Mutations in a minibinder against a PemK-like protein

The target was a PemK-like protein from Rhodobacterales.

Target sequence: MTDSDTPKIGQVWRYPYLWSHEADAGRIEGAKQRPTAVSLLTTNKEGEDVVMLVPLTTLDPAGNPFAVKVPETELRRAGLDPAVQAWVIANEYNFEAYKRTYYLEPGAHQGQFSSMFIKLVQGKMVEAIKSRKAKGVSRN

Starting binder sequence: DKIYDLLQKLFGDRVKFSESSDGSYQKFFLKLDKNNSLSIVKIESEPPEYLVEFNGEVDVYDEKELIEFLKELKKSQ

Backbone model:
């Protein structure tokens, strides 16, 4: 087993996600906690363990090709209300060296997507990265 | 794993390998020098793809592209 506090791929956390347009406008803190999924685990140039996080939204993404509608069963797995439509937005992400930050607080973990669903999300992230339409925001 | 074996052959013990206990992710890290590092995350697509961060640039390579990239990187060492 990994460390008990290590984020795992597919986990959904309440997280103060900072949208790329907010970061571009000079903001350094997210406005509110929102459901956010661990999409990938990477390593930064300092050798630190890094989590990549993608946001969920209940706002219709208006044809965004990198939005992934969350099926009812996956909403339940994520600890979300299955009666409320939601999407994962895969063309942007926050990333952080989670061992030296506090944004992934104990008790904020609310569920976990299936491996099949998170792989679909990862595929949309890959499409966005390959087409140069993905934006990353550091939270360190 | 072909990428694991190649990294060991080219760079030996300099490569740090991490994977989850259930095998859900694999990542590789290599410190090339004070200012340069390489981060690789395997994406479990069919066929697999690799998220590569090198010198601040993030790209996705298939297996063939990654093999060629690693061989060229070794030559530049």
């Amino acid at each position: 087993m990994t460390d008990s506090d290590t984020p795992k791929i597919g986990q959904v956390w309440r997280y103060p996600y900072l949208w790329s347009h907010e970061a571009d406008a000079g903001r350094i803190e997210g406005a509110k906690q929102r459901p956010t999924a661990v999409s990938l685990l990477t390593t930064n140039k300092e050798g630190e363990d890094v989590v990549m996080l993608v946001p969920l939204t209940t706002l219709d993404p208006a044809g965004n090709p990198f939005a992934v509608k969350v099926p009812e069963t996956e909403l339940r797995r994520a600890g979300l209300d299955p009666a409320v439509q939601a999407w994962v937005i895969a063309n942007e992400y926050n990333f952080e060296a989670y061992k030296r930050t506090y944004y992934l607080e104990p008790g904020a973990h609310q569920g976990q997507f299936s491996s099949m669903f998170i792989k679909l999300v990862q595929g949309k992230m890959v499409e966005a990265i390959k087409s140069r339409k993905a934006k990353g925001v550091s939270r360190n | 794993d072909k990428i694991y074996d190649l990294l060991q052959k080219l760079f030996g013990d300099r490569v740090k390998f991490s994977e989850s206990s259930d095998g859900s992710y694999q990542k590789f890290f290599l410190k090339l020098d004070k200012n340069n590092s390489l981060s690789i995350v395997k994406i479990e697509s069919e066929p697999p793809e690799y998220l590569v961060e090198f010198n601040g640039e993030v790209d996705v390579y298939d297996e063939k592209e990654l093999i060629e990239f690693l061989k060229e990187l070794k030559k530049s060492q």

All structures and changes in binding described here were predicted by computation, and none was measured.

1. The F29Y, E44Q design was predicted to bind about as well as the baseline, which was the starting binder. Phe29, on the binder's second strand, lay against target Thr43, Lys45 and Gly47. Tyrosine kept these contacts and added hydrogen bonds to the backbone of Lys45 and Gly47. In a binder loop, Gln44 rested against target Lys119, which Glu44 had only grazed. The extra contacts brought no net benefit, and neither mutation was kept.

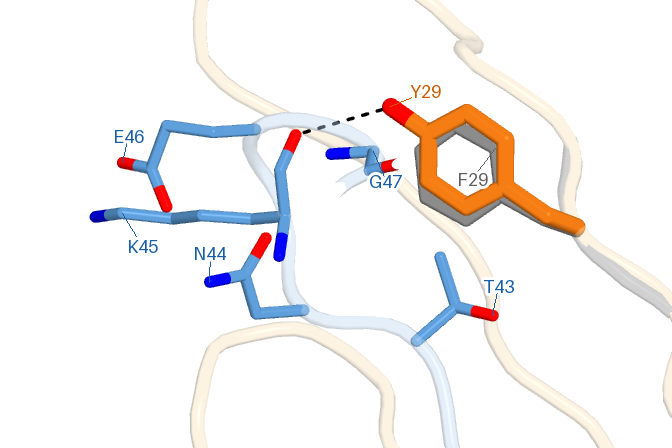
Close-up of F29Y with target Thr43, Lys45 and Gly47, showing the old side chain in gray, the new one in orange and target residues in blue. Only one of the repeated predictions is pictured each time, with dashes for its possible hydrogen bonds; some don't hold up in repeat predictions, and the text doesn't count them.

2. K27A was judged a large loss for predicted binding. Lys27, on the binder's second strand, had lain along target Thr42, hydrogen-bonded to its backbone and to Thr43, and formed a salt bridge with target Asp49. With alanine, the complex could not be modelled reliably. A methyl group has neither the reach nor the charge for these interactions, which suggested that the lysine was an anchor. It was retained.

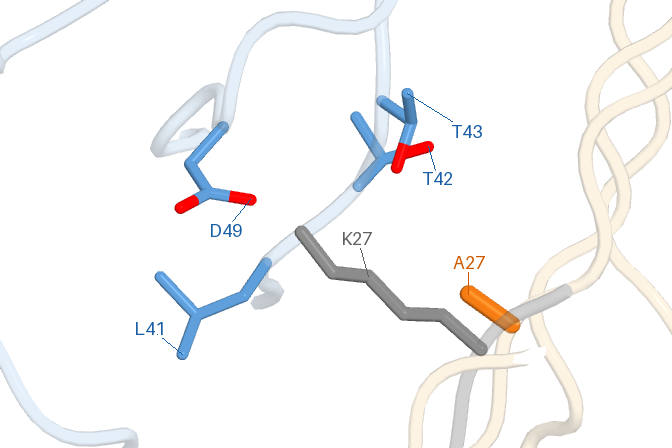
Close-up of K27A with target Thr42, Thr43 and Asp49.

3. Predicted binding under F29Q was severely impaired. The binder's phenyl ring had covered target Thr43, Lys45 and Gly47, whereas the glutamine design had no dependable bound arrangement. Since tyrosine had been tolerated, this stretch of the target probably needed a broad, flat ring that a flexible amide could not replace. The baseline was unchanged.

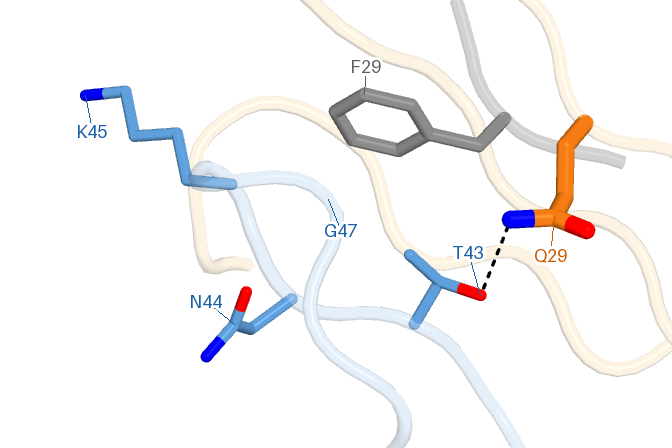
Close-up of F29Q with target Thr43, Lys45 and Gly47.

4. In silico, S24A with K31L lowered affinity for the target. Binder Ser24, in a loop, had brushed target Ile9, and alanine made no lasting contact. Lys31, on the binder's second strand, had hydrogen-bonded to the backbone of target Lys45. Leucine has no side-chain donor and only skimmed that residue. The missing bond was a plausible cause, although the mutations were not tested separately. Both were discarded.

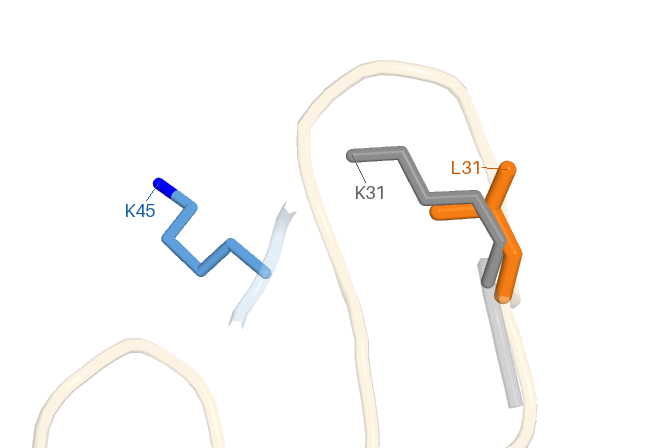
Close-up of K31L with target Lys45.

5. The modelled grip of the Y25F, E53S design on the target loosened. Phe25 sat against target Ile9 and Leu41, as the binder's loop tyrosine had. On the fourth strand, Ser53 gave up the faint contact of Glu53 with target Thr43. Elsewhere, binder Ser39 gained a hydrogen bond to target Thr42, but the bonds from binder Lys27 to target Thr43 and from the binder Val58 backbone to target Arg132 disappeared. These indirect losses may have mattered, but could not be assigned to either mutation. Neither was adopted.

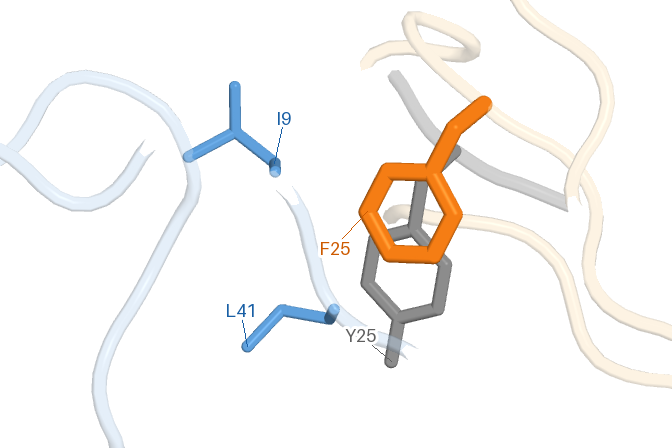
Close-up of Y25F with target Ile9 and Leu41.

6. With L51F, recognition of the target was expected to continue essentially unaltered. Leu51, on the binder's fourth strand, had contacted target Met52, and the larger phenylalanine also reached Leu40, Thr42 and Ile129. This mostly hydrophobic patch evidently had room for a ring, but the wider contact earned no predicted advantage. Leucine stayed.

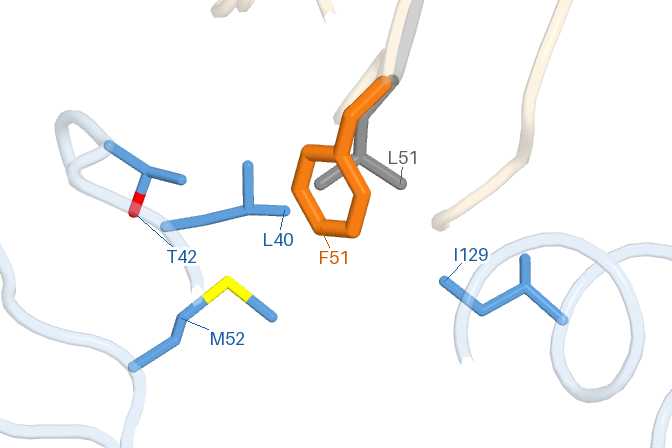
Close-up of L51F with target Leu40, Thr42, Met52 and Ile129.

7. The design with F29Y alone and the baseline were computed to bind about equally. The ring still covered target Thr43, Lys45 and Gly47, and tyrosine added a hydrogen bond to the Lys45 backbone. A bond at an exposed site often just replaces one to water, which may explain the lack of gain. Phe29 was retained.

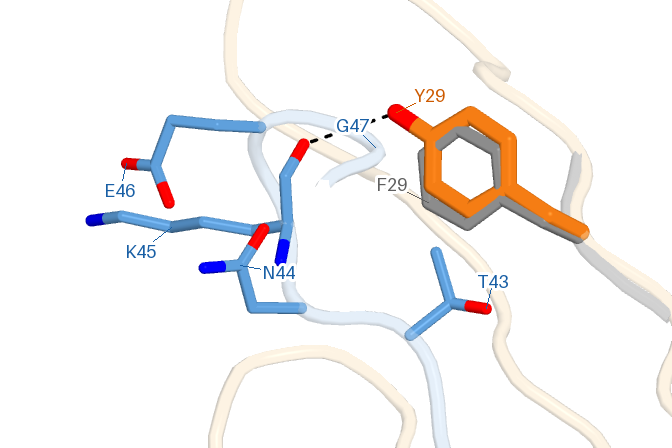
Close-up of F29Y with target Thr43, Lys45 and Gly47.

8. V60Q amounted to a major loss for predicted binding. Val60, on the binder's fifth strand, had nestled against Val126, Ile129 and Lys130 of a target helix. With glutamine, no trustworthy model of the complex emerged. A longer, polar side chain was probably a poor fit for this close and largely nonpolar contact. The mutation was rejected.

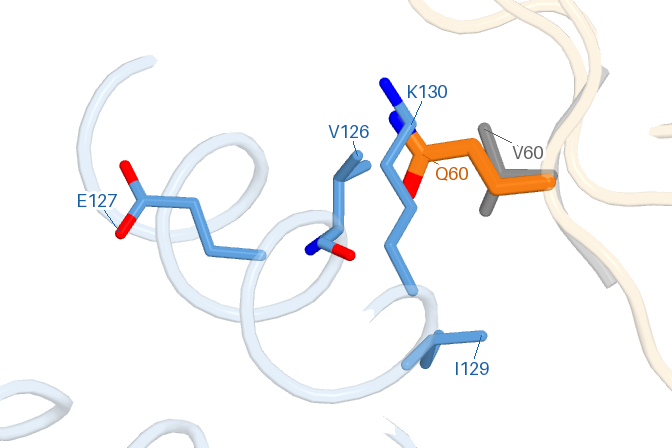
Close-up of V60Q, with the variant laid onto the earlier design's pose, beside target Val126, Ile129 and Lys130.

9. Under S37N, predicted binding to the target was impaired. Ser37, on the binder's third strand, lay against target Lys45, and asparagine did the same, so the contacts did not explain the result. The bulkier amide may have been harder to accommodate there. Serine was kept.

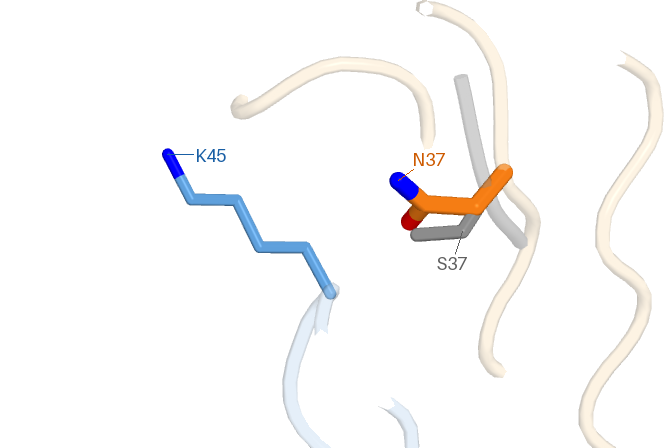
Close-up of S37N with target Lys45.

10. K27F sharply lowered the computed affinity for the target. The binder lysine's bonds to target Thr42, Thr43 and Asp49 were not available to a phenyl ring, and the design could not be placed on the target with confidence. Both a small and a large nonpolar replacement had now fared badly, implying that the site needed the charged, hydrogen-bonding tip and not merely bulk. The baseline stood.

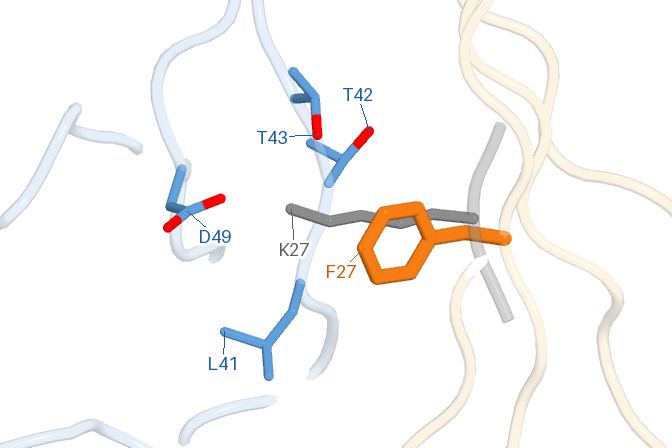
Close-up of K27F with target Thr42, Thr43 and Asp49.

11. The predicted grip of the F29Y, D59L design neither tightened nor loosened appreciably. Tyr29 kept the ring contacts and hydrogen-bonded to the backbone of target Lys45 and Gly47. On the binder's fifth strand, Leu59 abandoned the salt bridge that Asp59 had made with target Arg132, and the backbone bond from binder Val58 to that arginine was also lost. Because F29Y alone had been neutral, these links to Arg132 appeared to be dispensable in this design. Neither mutation was carried forward.

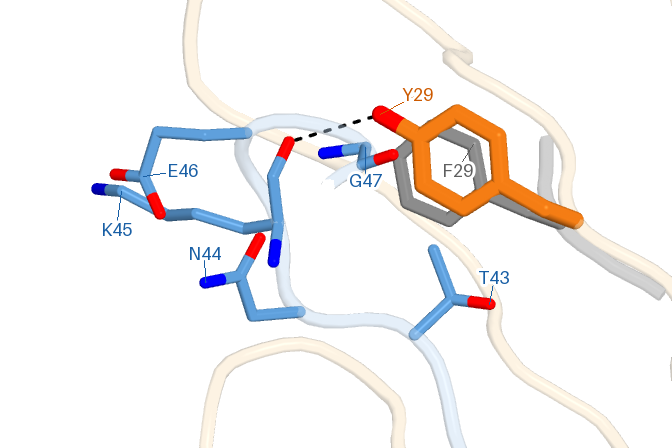
Close-up of F29Y with target Thr43, Lys45 and Gly47.

12. With S45I, recognition of the target was predicted to improve. Ser45, in a binder loop, had made no persistent contact, whereas isoleucine lay along the target helix at Lys119, Gln122, Gly123 and Val126. Binder Ile43 also gained contact with target Gln122, and the backbone of binder Glu44 hydrogen-bonded to target Lys119. The branched hydrophobic side chain probably filled the space left open by the glycine and drew the loop against the helix. This design became the baseline.

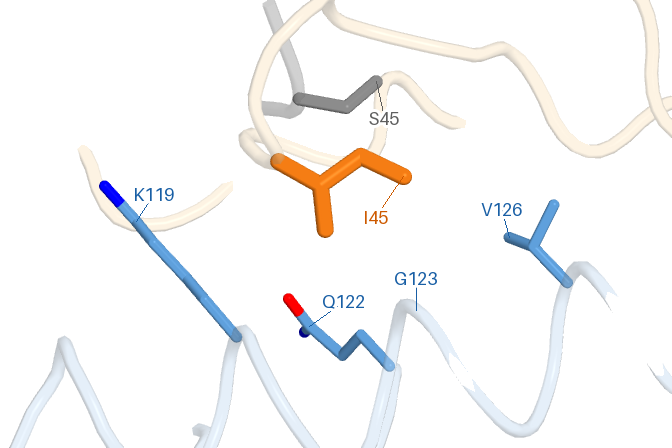
Close-up of S45I with target Lys119, Gln122, Gly123 and Val126.

13. Against the new baseline, the F29M, D59F design was predicted to bind far more weakly. Binder Met29 kept contact with target Thr43 but not with Lys45 or Gly47, and Phe59 lost the aspartate's salt bridge to target Arg132 without gaining a partner. Binder Lys27 also lost its contact and backbone bond with target Thr42. Earlier results at both positions made removal of the ring at 29 the likelier cause, although a cost from Phe59 could not be excluded. Both mutations were dropped.

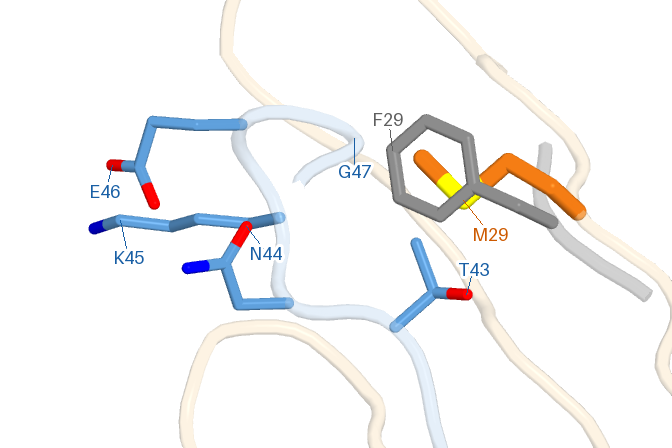
Close-up of F29M with target Thr43, Lys45 and Gly47.

14. V60A was judged a gain for predicted binding. Binder Val60 had touched target Val126, Ile129 and Lys130, while alanine kept only Lys130. Binder Ile45 also lost contact with target Gln122 and Gly123. The contacts therefore did not account for the improvement. Together with the V60Q result, it suggested that space here was limited and that a small nonpolar residue let the strand settle more easily against the helix. V60A joined S45I in the baseline.

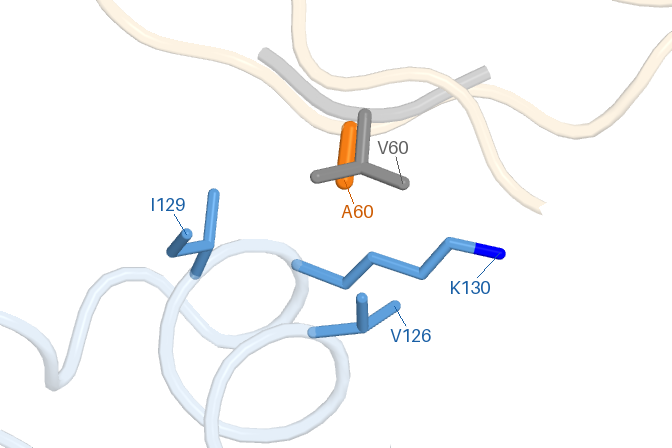
Close-up of V60A with target Val126, Ile129 and Lys130.

15. Predicted binding under F54Y was preserved. Neither phenylalanine nor tyrosine at this position on the binder's fourth strand made stable contact with the target, so the added hydroxyl presumably had little to influence. The mutation was not kept.

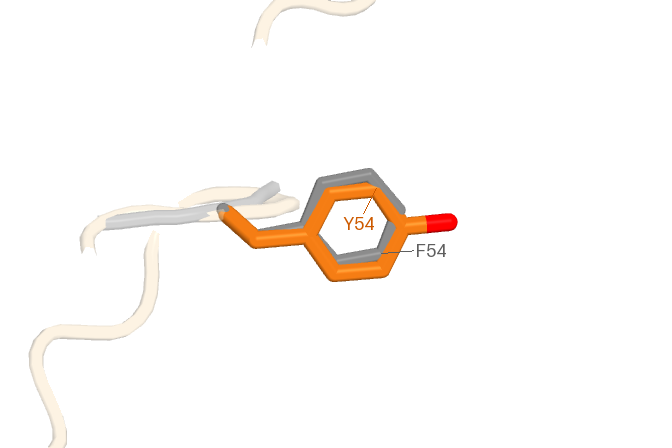
Close-up of F54Y, with no target residue close enough to be drawn.

16. In silico, S18E left affinity for the target about the same. Ser18, on the binder's first strand, had no regular partner on the target. Glutamate brought a negative charge close to target Asp49, but any repulsion seemed small, perhaps because a flexible surface side chain can remain solvated. Ser18 remained in the baseline.

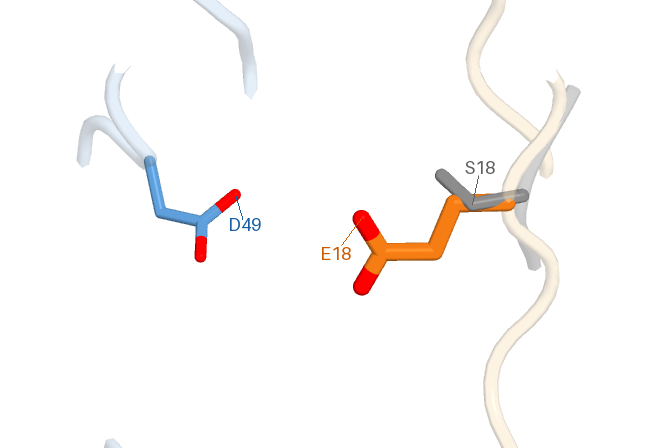
Close-up of S18E with target Asp49.

17. The modelled grip of the V41S, E53I design on the target tightened. Val41, on the binder's third strand, had simply rested against target Thr42, whereas serine hydrogen-bonded to Thr42 and to the backbone of target Leu41. Binder Ile53 only brushed target Thr42 and Thr43, much as Glu53 had brushed Thr43. Binder Ser39 gained contact with Thr43, and binder Ala60 with target Val126. A small hydroxyl plausibly suited the polar groups of this target strand, while isoleucine, which favors strands, may have steadied the binder. Their contributions were not separated, and both entered the baseline.

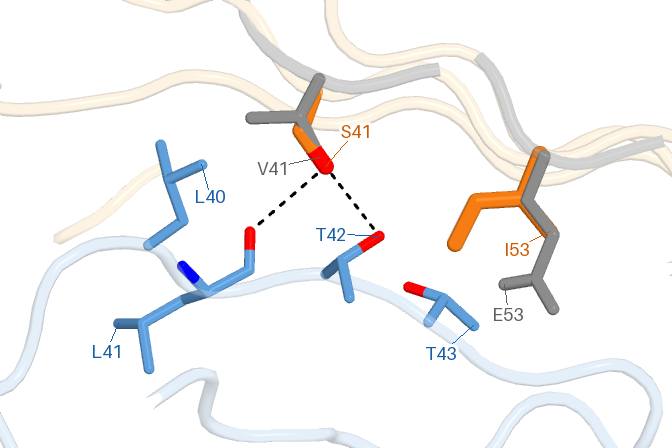
Close-up of V41S and E53I with target Leu40, Leu41, Thr42 and Thr43.

18. With F29Y added to this baseline, recognition of the target was expected to remain much as it was. Tyrosine again preserved the ring's contacts with target Thr43, Lys45 and Gly47 and bonded to the Lys45 backbone. The two aromatic residues still appeared interchangeable, and Phe29 was kept.

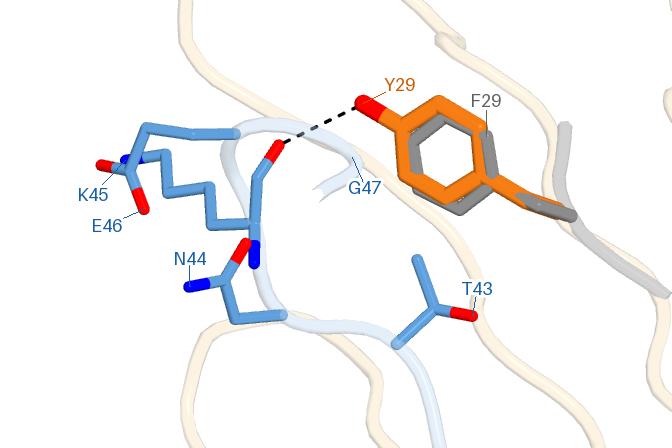
Close-up of F29Y with target Thr43, Lys45 and Gly47.

The best design overall was design 17, which carried V41S, S45I, E53I and V60A. It was predicted to bind far better than the starting binder, and its interface was modelled with confidence.

Final binder sequence: DKIYDLLQKLFGDRVKFSESSDGSYQKFFLKLDKNNSLSISKIEIEPPEYLVIFNGEVDAYDEKELIEFLKELKKSQ

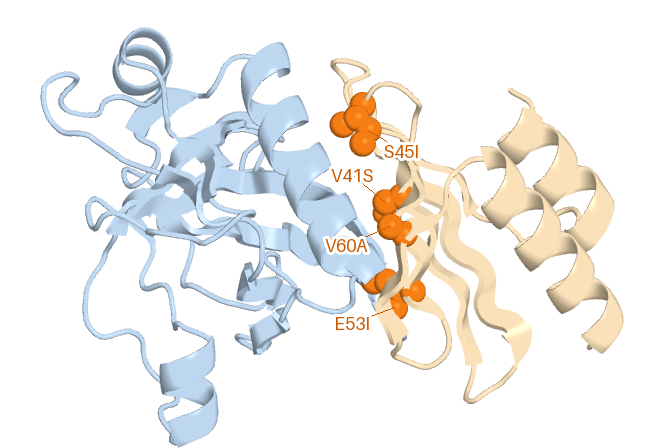
The whole final complex, with the target in pale blue, the binder in pale orange and the side chains that differ from the start as orange spheres.

The predictions favored a binder that engaged two regions of the target. Along the strand and loop from target Leu40 to Asp49, they favored lysine at binder position 27, to pair with Asp49 and the Thr42 backbone, and an aromatic ring at 29, either phenylalanine or tyrosine, over Thr43, Lys45 and Gly47. Binder Ser39 and Ser41 supplied hydrogen bonds to the target strand, although Ser41 was tested only together with Ile53. Beside target Lys45, the binder's Ser37 was preferred to asparagine, and its Lys31 appeared worth keeping.

Along the target helix from Lys119 to Lys130, the predictions favored hydrophobic isoleucine over serine at binder position 45 and small, nonpolar alanine at 60. Binder Ile43 and the salt bridge from binder Glu49 to target Lys130 also served this surface but were never varied. The models argued against removing the charge at binder position 27, replacing the ring at 29 with a flexible chain, or placing a longer polar residue at 60. Extra contacts alone, such as those of Tyr29 or Phe51, did not improve predicted binding.